The target is large ribosomal subunit protein uL14c.

Target sequence: MIQPQTHLNVADNSGARELMCIRIIGASNRRYARIGDVIVAVIKEAIPNTPLERSEVIRAVVVRTCKELKRDNGMIIRYDDNAAVIIDQEGNPKGTRIFGAIARELRQKFAKIVSLAPEVL

Starting binder sequence: GHHHHLDSRFHVRLEEKDGRLYLIAVLPEHAHRHHYPDDQVVTIDLNDVFDEEDDEEGDIRGVERVRAALYEFARRRQ

Backbone model:
């Protein structure tokens, strides 16, 4: 489950590789981020010579989680990692490509991110 | 001098105390130490920096406040 101090893989080609969550947006009553939640995170690893650098503070959308997700049809899904896509102030992805599968629950709020993904589960 | 590289990047960790969350940033050369002189570390109270407002505007302001604190800390090191 995703909470402050949780490390996440970056599922885009923005230049960051790994994040550490520092705050869950809109979570005054929640202690864990779910798929589709926005988090504030610090970049822990980044690709050299890219605009994003280690220690930089960014916003990201959770696109995969290891925590089991129960869907309305009774299906339970669980991803292999915790992953996020880095976004700008307007909620648009900073990268141009998404790596791996992302959750279908993102379609309602983050259609742009879904359109860039190779697989939506 | 001039700033042609390098040391604006910190080793960053979180610490929780009494229900409050703190972002602790330290220069890379000191990242392995347990204790730092006050001028070698910055501690940011995330509960203070992020207003209790639970909206996008408040979150954007909080991010900018954290960035500003880290920038000011790095600048003092020059």
């Amino acid at each position: 489950m995703i909470q402050p101090q949780t490390h996440l893989n970056v599922a885009d080609n923005s230049g960051a590789r790994e994040l550490m969550c520092i705050r869950i947006i809109g979570a005054s009553n929640r202690r864990y981020a779910r798929i589709g939640d926005v988090i504030v995170a610090v970049i822990k690893e980044a690709i050299p010579n890219t605009p994003l650098e280690r220690s930089e503070v960014i916003r990201a959308v959770v696109v995969r989680t290891c925590k089991e997700l129960k869907r309305d049809n009774g299906m339970i899904i669980r991803y292999d990692d915790n992953a996020a896509v880095i976004i700008d102030q307007e909620g648009n992805p900073k990268g141009t490509r998404i790596f791996g599968a992302i959750a279908r629950e993102l379609r309602q709020k983050f259609a742009k991110i879904v359109s860039l993904a190779p697989e939506v589960l | 001098g001039h700033h042609h590289h390098l040391d604006s990047r910190f080793h960053v960790r979180l610490e929780e105390k009494d229900g409050r969350l703190y972002l602790i940033a330290v220069l890379p050369e000191h990242a392995h130490r347990h204790h730092y002189p006050d001028d070698q570390v910055v501690t940011i109270d995330l509960n203070d920096v992020f207003d209790e407002e639970d909206d996008e505007e408040g979150d954007i302001r909080g991010v900018e406040r954290v960035r500003a604190a880290l920038y000011e800390f790095a600048r003092r090191r020059q």

None of these binders has been made or tested, so every structure and binding effect is a prediction.

## Design 1: S8H

Problem: If the starting binder acquires S8H in a loop, which way does predicted binding move?

Solution: Probably nowhere. Binder Ser8 only grazes the target's Glu53 and Ser55, and histidine finds no lasting contact, so there is little to lose. The starting binder remains the running best.

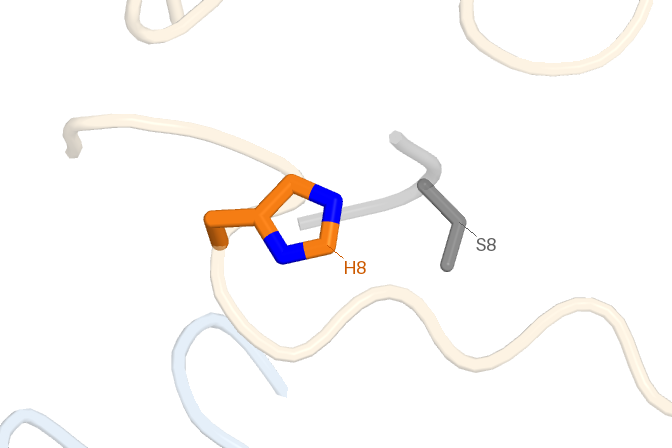
S8H, with the old side chain gray and the new one orange; target residues, blue in other close-ups, are too distant to appear. The close-ups each come from a single predicted structure, whose polar contacts are dashed; some don't hold up in repeat predictions, and the text doesn't count them.

## Design 2: D7L

Problem: Does the loop substitution D7L sacrifice predicted binding strength?

Solution: No, predicted strength improves greatly. Binder Asp7 has no steady partner, whereas leucine packs against target Glu53, Ser55 and Glu56 and makes backbone hydrogen bonds to the first two. Binder Ser8 also gains backbone hydrogen bonds to target Glu53 and Arg54. Removing a negative charge near two glutamates may let the loop settle. D7L joins the running best.

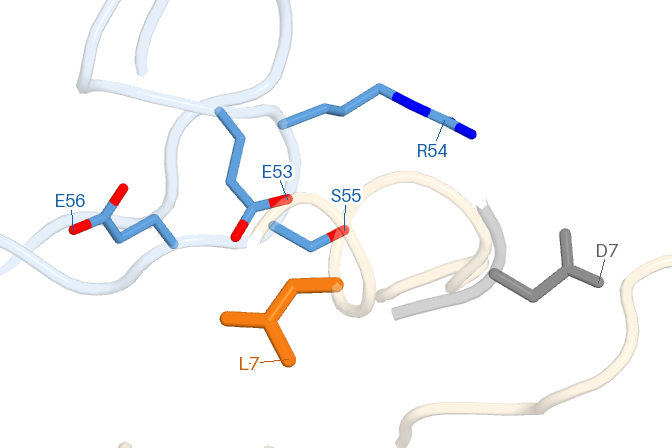
D7L beside target Glu53, Arg54, Ser55 and Glu56.

## Design 3: F50Q

Problem: Is the F50Q variant, altered in another loop, predicted to be the better binder?

Solution: No, it is predicted to be far worse. Binder Phe50 rests against target Arg23 and Val40. Glutamine still touches Arg23 and adds a hydrogen bond to it, but loses Val40. The polar bond seems a poor exchange for the ring's nonpolar packing.

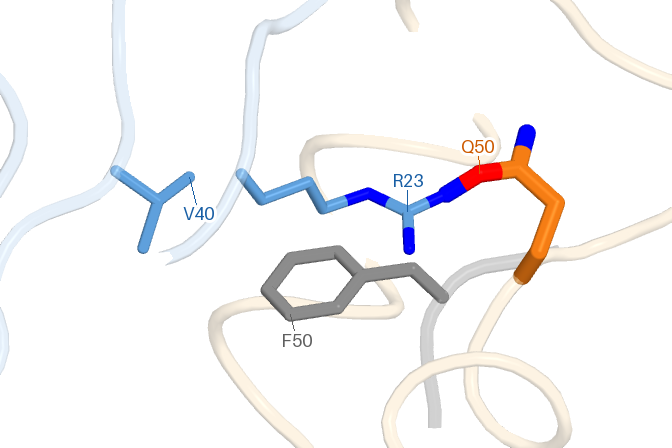
F50Q with target Arg23 and Val40.

## Design 4: D51P

Problem: How does predicted affinity change with the loop substitution D51P?

Solution: Predicted affinity rises. Binder Asp51 only brushes target Arg23, while Pro51 makes a backbone hydrogen bond to it. Proline restricts the backbone and may hold its carbonyl where the arginine can reach it. D51P is carried forward.

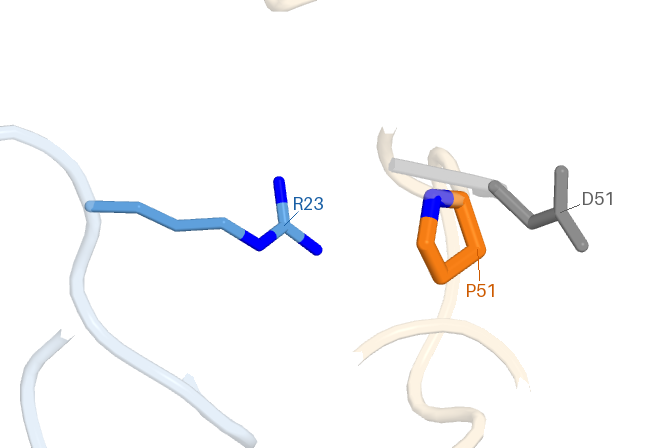
D51P next to target Arg23.

## Design 5: Y71H

Problem: Suppose the running best acquires Y71H in its helix: where does predicted binding go?

Solution: Most likely it stays flat. Binder Tyr71 has only glancing contact with target Glu53 and Glu56, and histidine has none that persists. The tyrosine appears to contribute little, and the running best is unchanged.

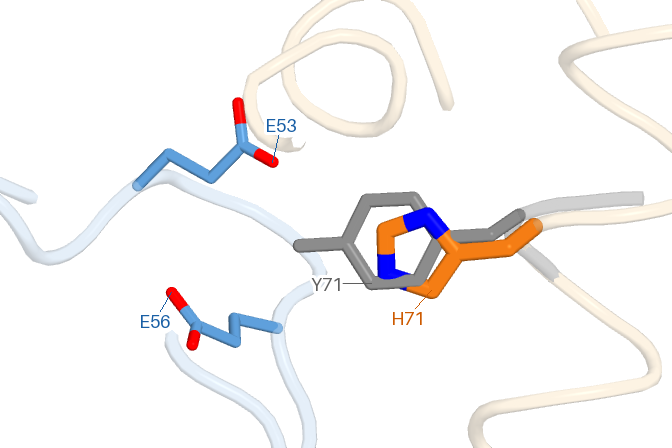
Y71H near target Glu53 and Glu56.

## Design 6: L14M

Problem: Does L14M, in the first strand, cost any predicted binding strength?

Solution: No, predicted strength is preserved. Leucine and methionine both lie against target Pro4, Gln5, Met20 and Ile22, suggesting that either nonpolar chain suits this patch. Contacts gained elsewhere, including a hydrogen bond from binder Asp54 to the backbone of target Ala27, bring no clear benefit. The running best keeps Leu14.

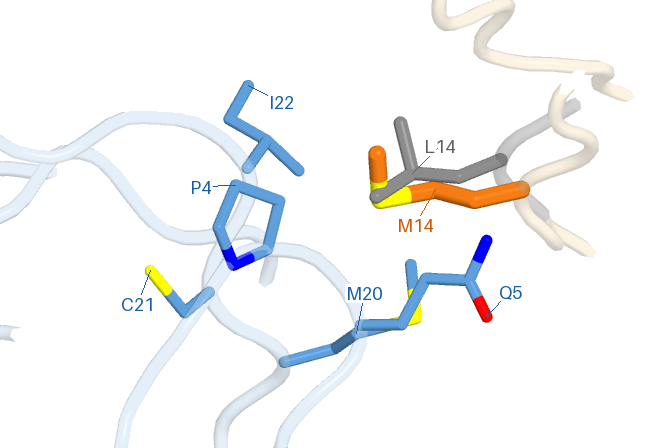
L14M among target Pro4, Gln5, Met20, Cys21 and Ile22.

## Design 7: S8G

Problem: Is the S8G variant expected to bind better than the running best?

Solution: No, it is predicted to be comparable. Glycine keeps the hydrogen bonds that binder Ser8 makes to target Glu53 and Arg54. These come from the binder's backbone, which probably explains why the side chain is dispensable. Serine stays.

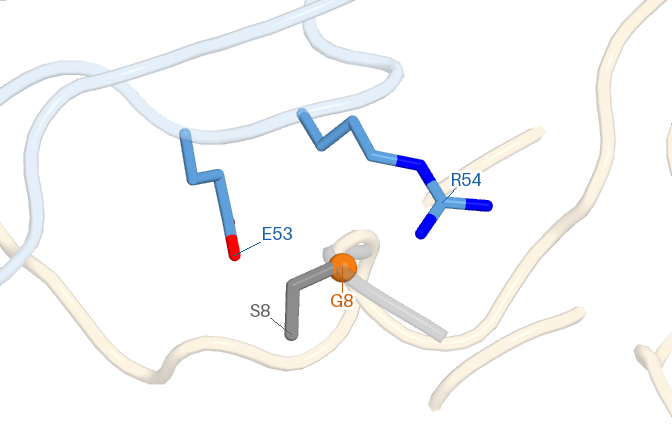
S8G with target Glu53 and Arg54.

## Design 8: F10S and F50I

Problem: What happens to predicted affinity when F10S, in the first strand, accompanies F50I?

Solution: Predicted affinity falls sharply. Binder Ser10 retains backbone hydrogen bonds to target Arg54 and Ser55, and binder Ile50 still meets target Arg23 and Val40. Around them, contacts shift: the binder's Pro51 loses its bond to that arginine as Ile50 and Glu52 gain bonds to it, and binder Leu14 leaves target Met20. Losing either aromatic ring could be responsible, and this design cannot separate them.

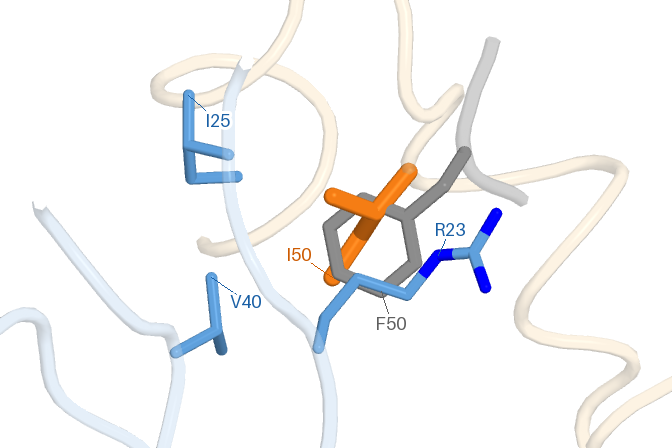
F50I with target Arg23, Ile25 and Val40.

## Design 9: L7R

Problem: If the running best takes on L7R, in which direction does predicted binding move?

Solution: Downward, most likely. Arginine keeps none of binder Leu7's contacts with target Glu53, Ser55 and Glu56, and the binder's Ser8 and Phe10 each lose a backbone hydrogen bond. A positive charge looks attractive near glutamates, yet both aspartate and arginine trail leucine, suggesting that nonpolar packing seats this loop.

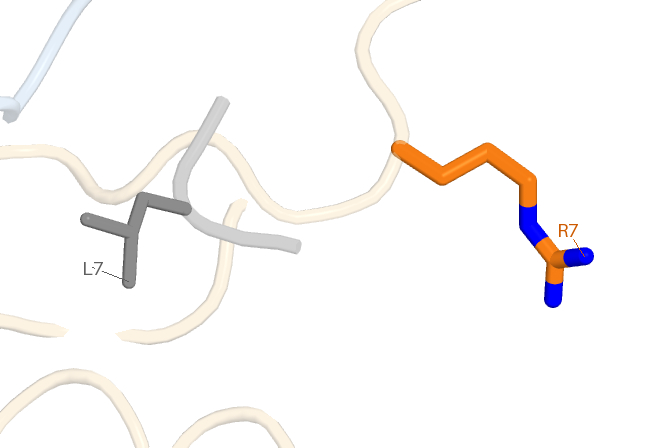
L7R, with no target residue near enough to be drawn.

## Design 10: P28E and R67N

Problem: Do P28E in a loop and R67N in the helix together sacrifice predicted binding strength?

Solution: No, predicted strength improves. Binder Pro28 has no stable contact, but glutamate forms a salt bridge with target Arg54. Binder Asn67 gives up the arginine's salt bridge with target Glu56, keeps the hydrogen bond to the backbone of target Val57, and packs against that valine. Either substitution could account for the gain, and both enter the running best.

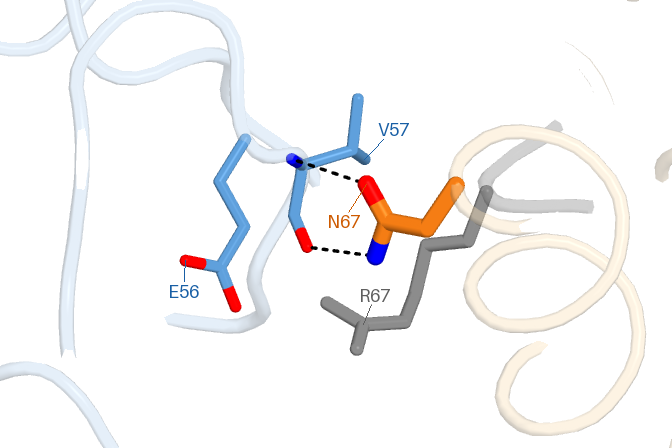
R67N beside target Glu56 and Val57.

## Design 11: F50L

Problem: Is the F50L variant predicted to be the stronger binder?

Solution: No, it is predicted to be weaker. Leucine touches target Arg23 and Val40 as phenylalanine does, but binder Asp59 loses its salt bridge to that arginine. A broad, flat ring may position the arginine better than a smaller, branched chain can.

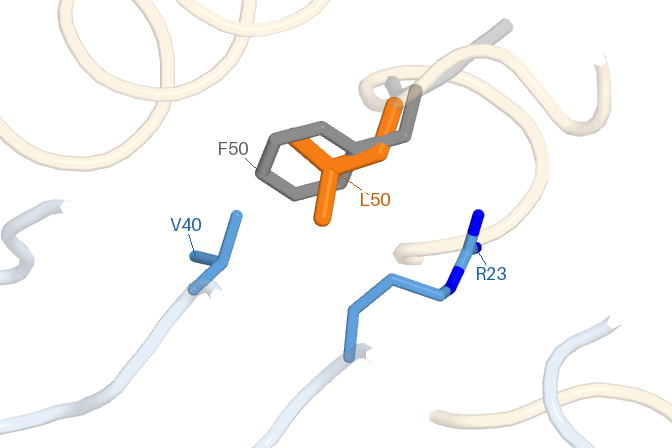
F50L against target Arg23 and Val40.

## Design 12: H5K

Problem: What change in predicted affinity follows from the loop substitution H5K?

Solution: Predicted affinity holds steady. Binder His5 skims target Thr50 and Glu53. Lysine hydrogen-bonds to the threonine's backbone and engages the glutamate through packing and its own backbone. The contacts do not explain why no gain follows, and the running best retains His5.

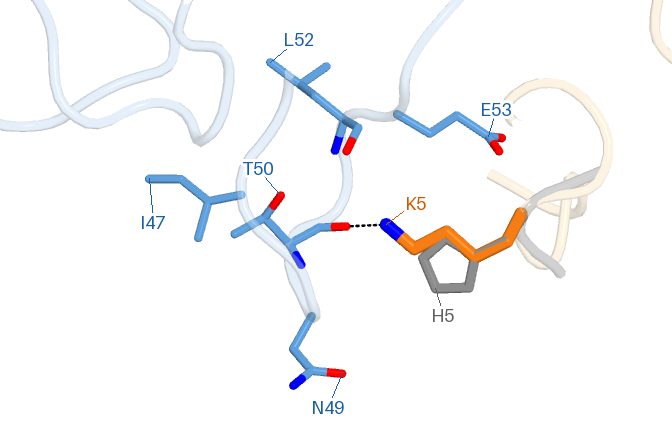
H5K with target Ile47, Asn49, Thr50, Leu52 and Glu53.

## Design 13: F50D

Problem: Suppose F50D enters the running best: which way does predicted binding shift?

Solution: Steeply downward, most likely. Of binder Phe50's partners, aspartate loses target Val40 and hardly reaches target Arg23, despite their opposite charges. Binder Pro51 also loses its bond to the arginine. A short, charged chain apparently cannot replace the ring's packing surface.

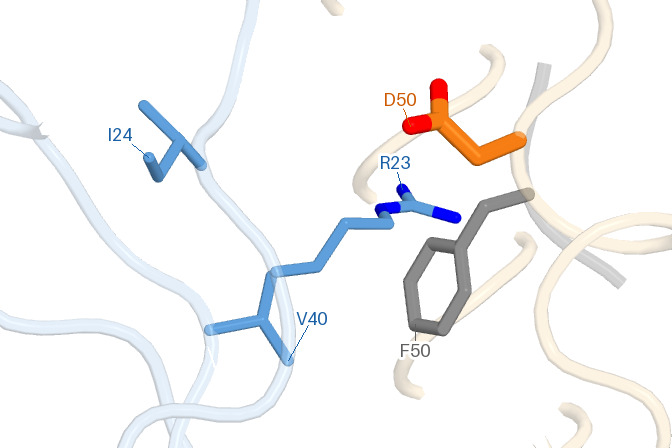
F50D with target Arg23, Ile24 and Val40.

## Design 14: F10L

Problem: Does F10L give up predicted binding strength?

Solution: No, predicted strength increases. Both residues make a backbone hydrogen bond to target Ser55. The difference appears in the binder's second strand, where Leu23 now reaches target Val42. The smaller side chain may let the strands sit closer to the target. F10L is carried forward.

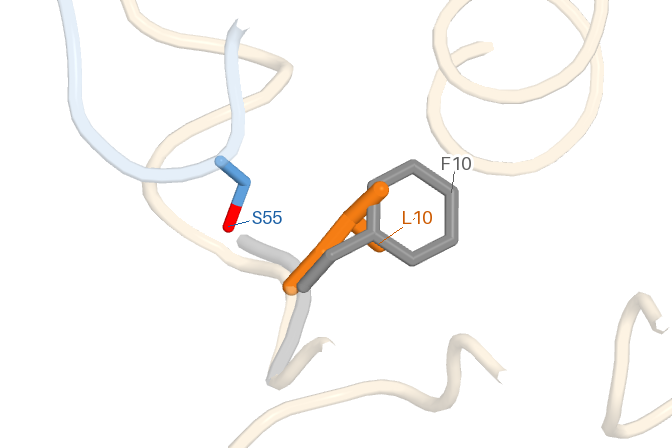
F10L next to target Ser55.

## Design 15: V12W

Problem: Is the variant with V12W in the first strand predicted to bind better?

Solution: No, it is predicted to bind worse. Binder Val12 fits against target Val42 and Ser55 and makes a backbone hydrogen bond to target Lys44. Tryptophan adds packing with target Met20 and Lys44 and a hydrogen bond to target Ser55, but loses the backbone bond. A bond between the backbones of binder Ser8 and target Arg54 also disappears, so the bulk may push the binder's main chain out of place.

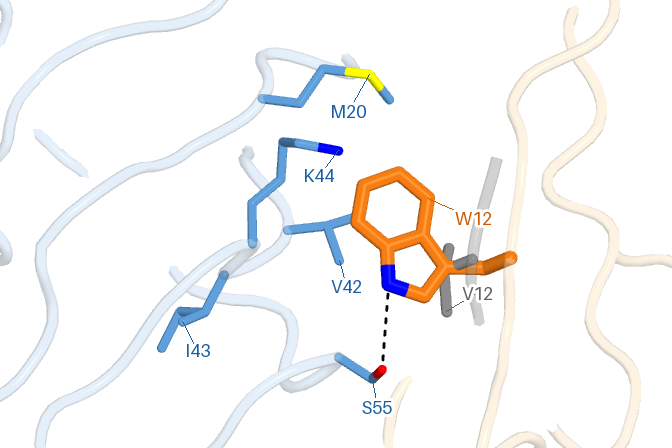
V12W among target Met20, Val42, Ile43, Lys44 and Ser55.

## Design 16: S8Q

Problem: How does predicted affinity respond to S8Q?

Solution: Predicted affinity stays about level. Glutamine preserves binder Ser8's backbone hydrogen bonds to target Glu53 and Arg54. Binder Leu23 slips off target Val42 without evident cost, which cautions against crediting that contact alone for the F10L result. The running best stands.

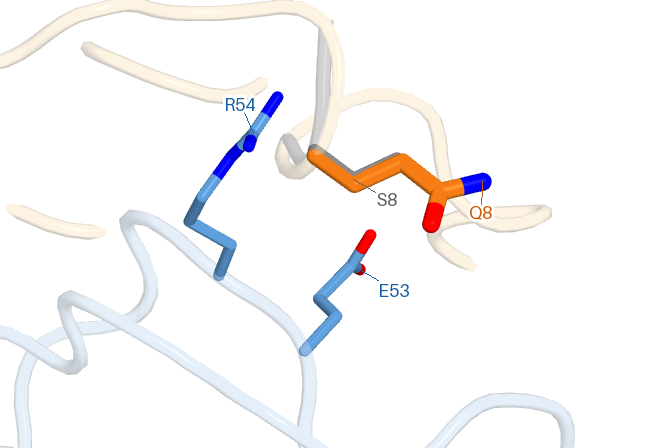
S8Q beside target Glu53 and Arg54.

## Design 17: S8Y

Problem: If the running best acquires S8Y, where does predicted binding head?

Solution: Probably nowhere. Even a large tyrosine makes the same backbone hydrogen bonds as serine to target Glu53 and Arg54, again suggesting that the main chain does the work here. The binder keeps Ser8.

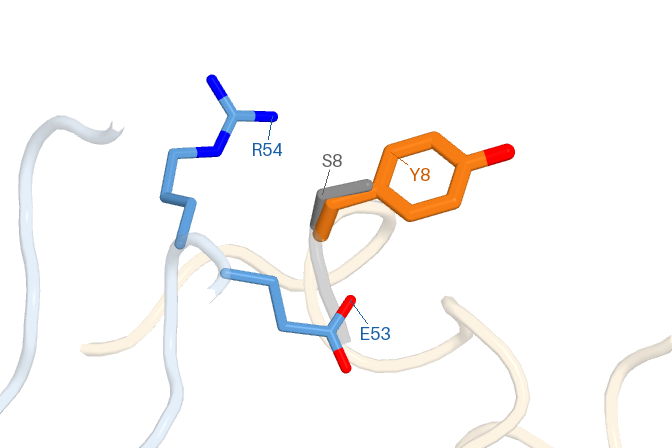
S8Y near target Glu53 and Arg54.

## Design 18: I60S and L70N

Problem: Do the helix substitutions I60S and L70N sacrifice predicted binding strength?

Solution: Yes, predicted strength drops. Binder Ile60 leans on target Arg59 and Gln89, while serine reaches only the glutamine. Binder Leu70 lightly touches target Ser55 and Val57, and asparagine holds no contact. Both substitutions remove nonpolar surface, a plausible cause, though neither can be blamed alone.

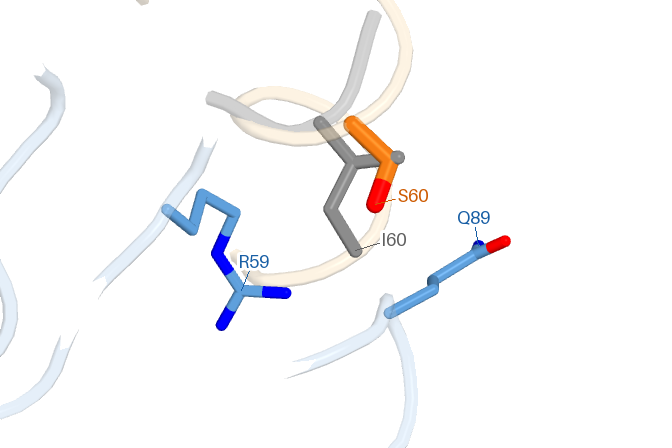
I60S with target Arg59 and Gln89.

## What this target wants

The best design overall carries D7L, F10L, P28E, D51P and R67N, and is predicted to bind far better than the starting binder.

Final binder sequence: GHHHHLLSRLHVRLEEKDGRLYLIAVLEEHAHRHHYPDDQVVTIDLNDVFPEEDDEEGDIRGVERVNAALYEFARRRQ

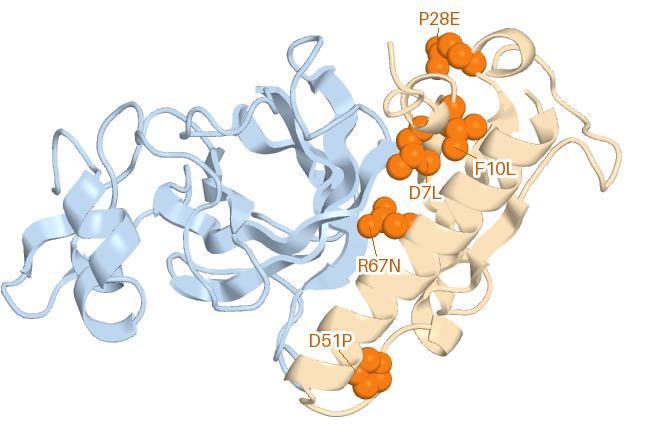
The final complex, with the target pale blue, the binder pale orange and the side chains that differ from the start as orange spheres.

The predictions favor two loop anchors on the binder: leucine at position 7, against target Glu53, Ser55 and Glu56, and phenylalanine at position 50, against target Arg23 and Val40, with proline beside it at 51. Along the binder's first strand, they favor modest nonpolar side chains: leucine at 10, valine at 12, and leucine or methionine at 14. Binder Glu28 and Asn67, facing target Arg54 and Val57, are favored as a pair, as is retaining the nonpolar Ile60 and Leu70 in the binder's helix.

Binder position 8 bonds through its backbone and accepts every side chain tried, while positions 5 and 71 each tolerate the one substitution examined. The predictions argue against charge at position 7, against replacing the ring at 50 with a polar or smaller aliphatic chain, and against bulk at 12 that adds contacts at the expense of backbone hydrogen bonds.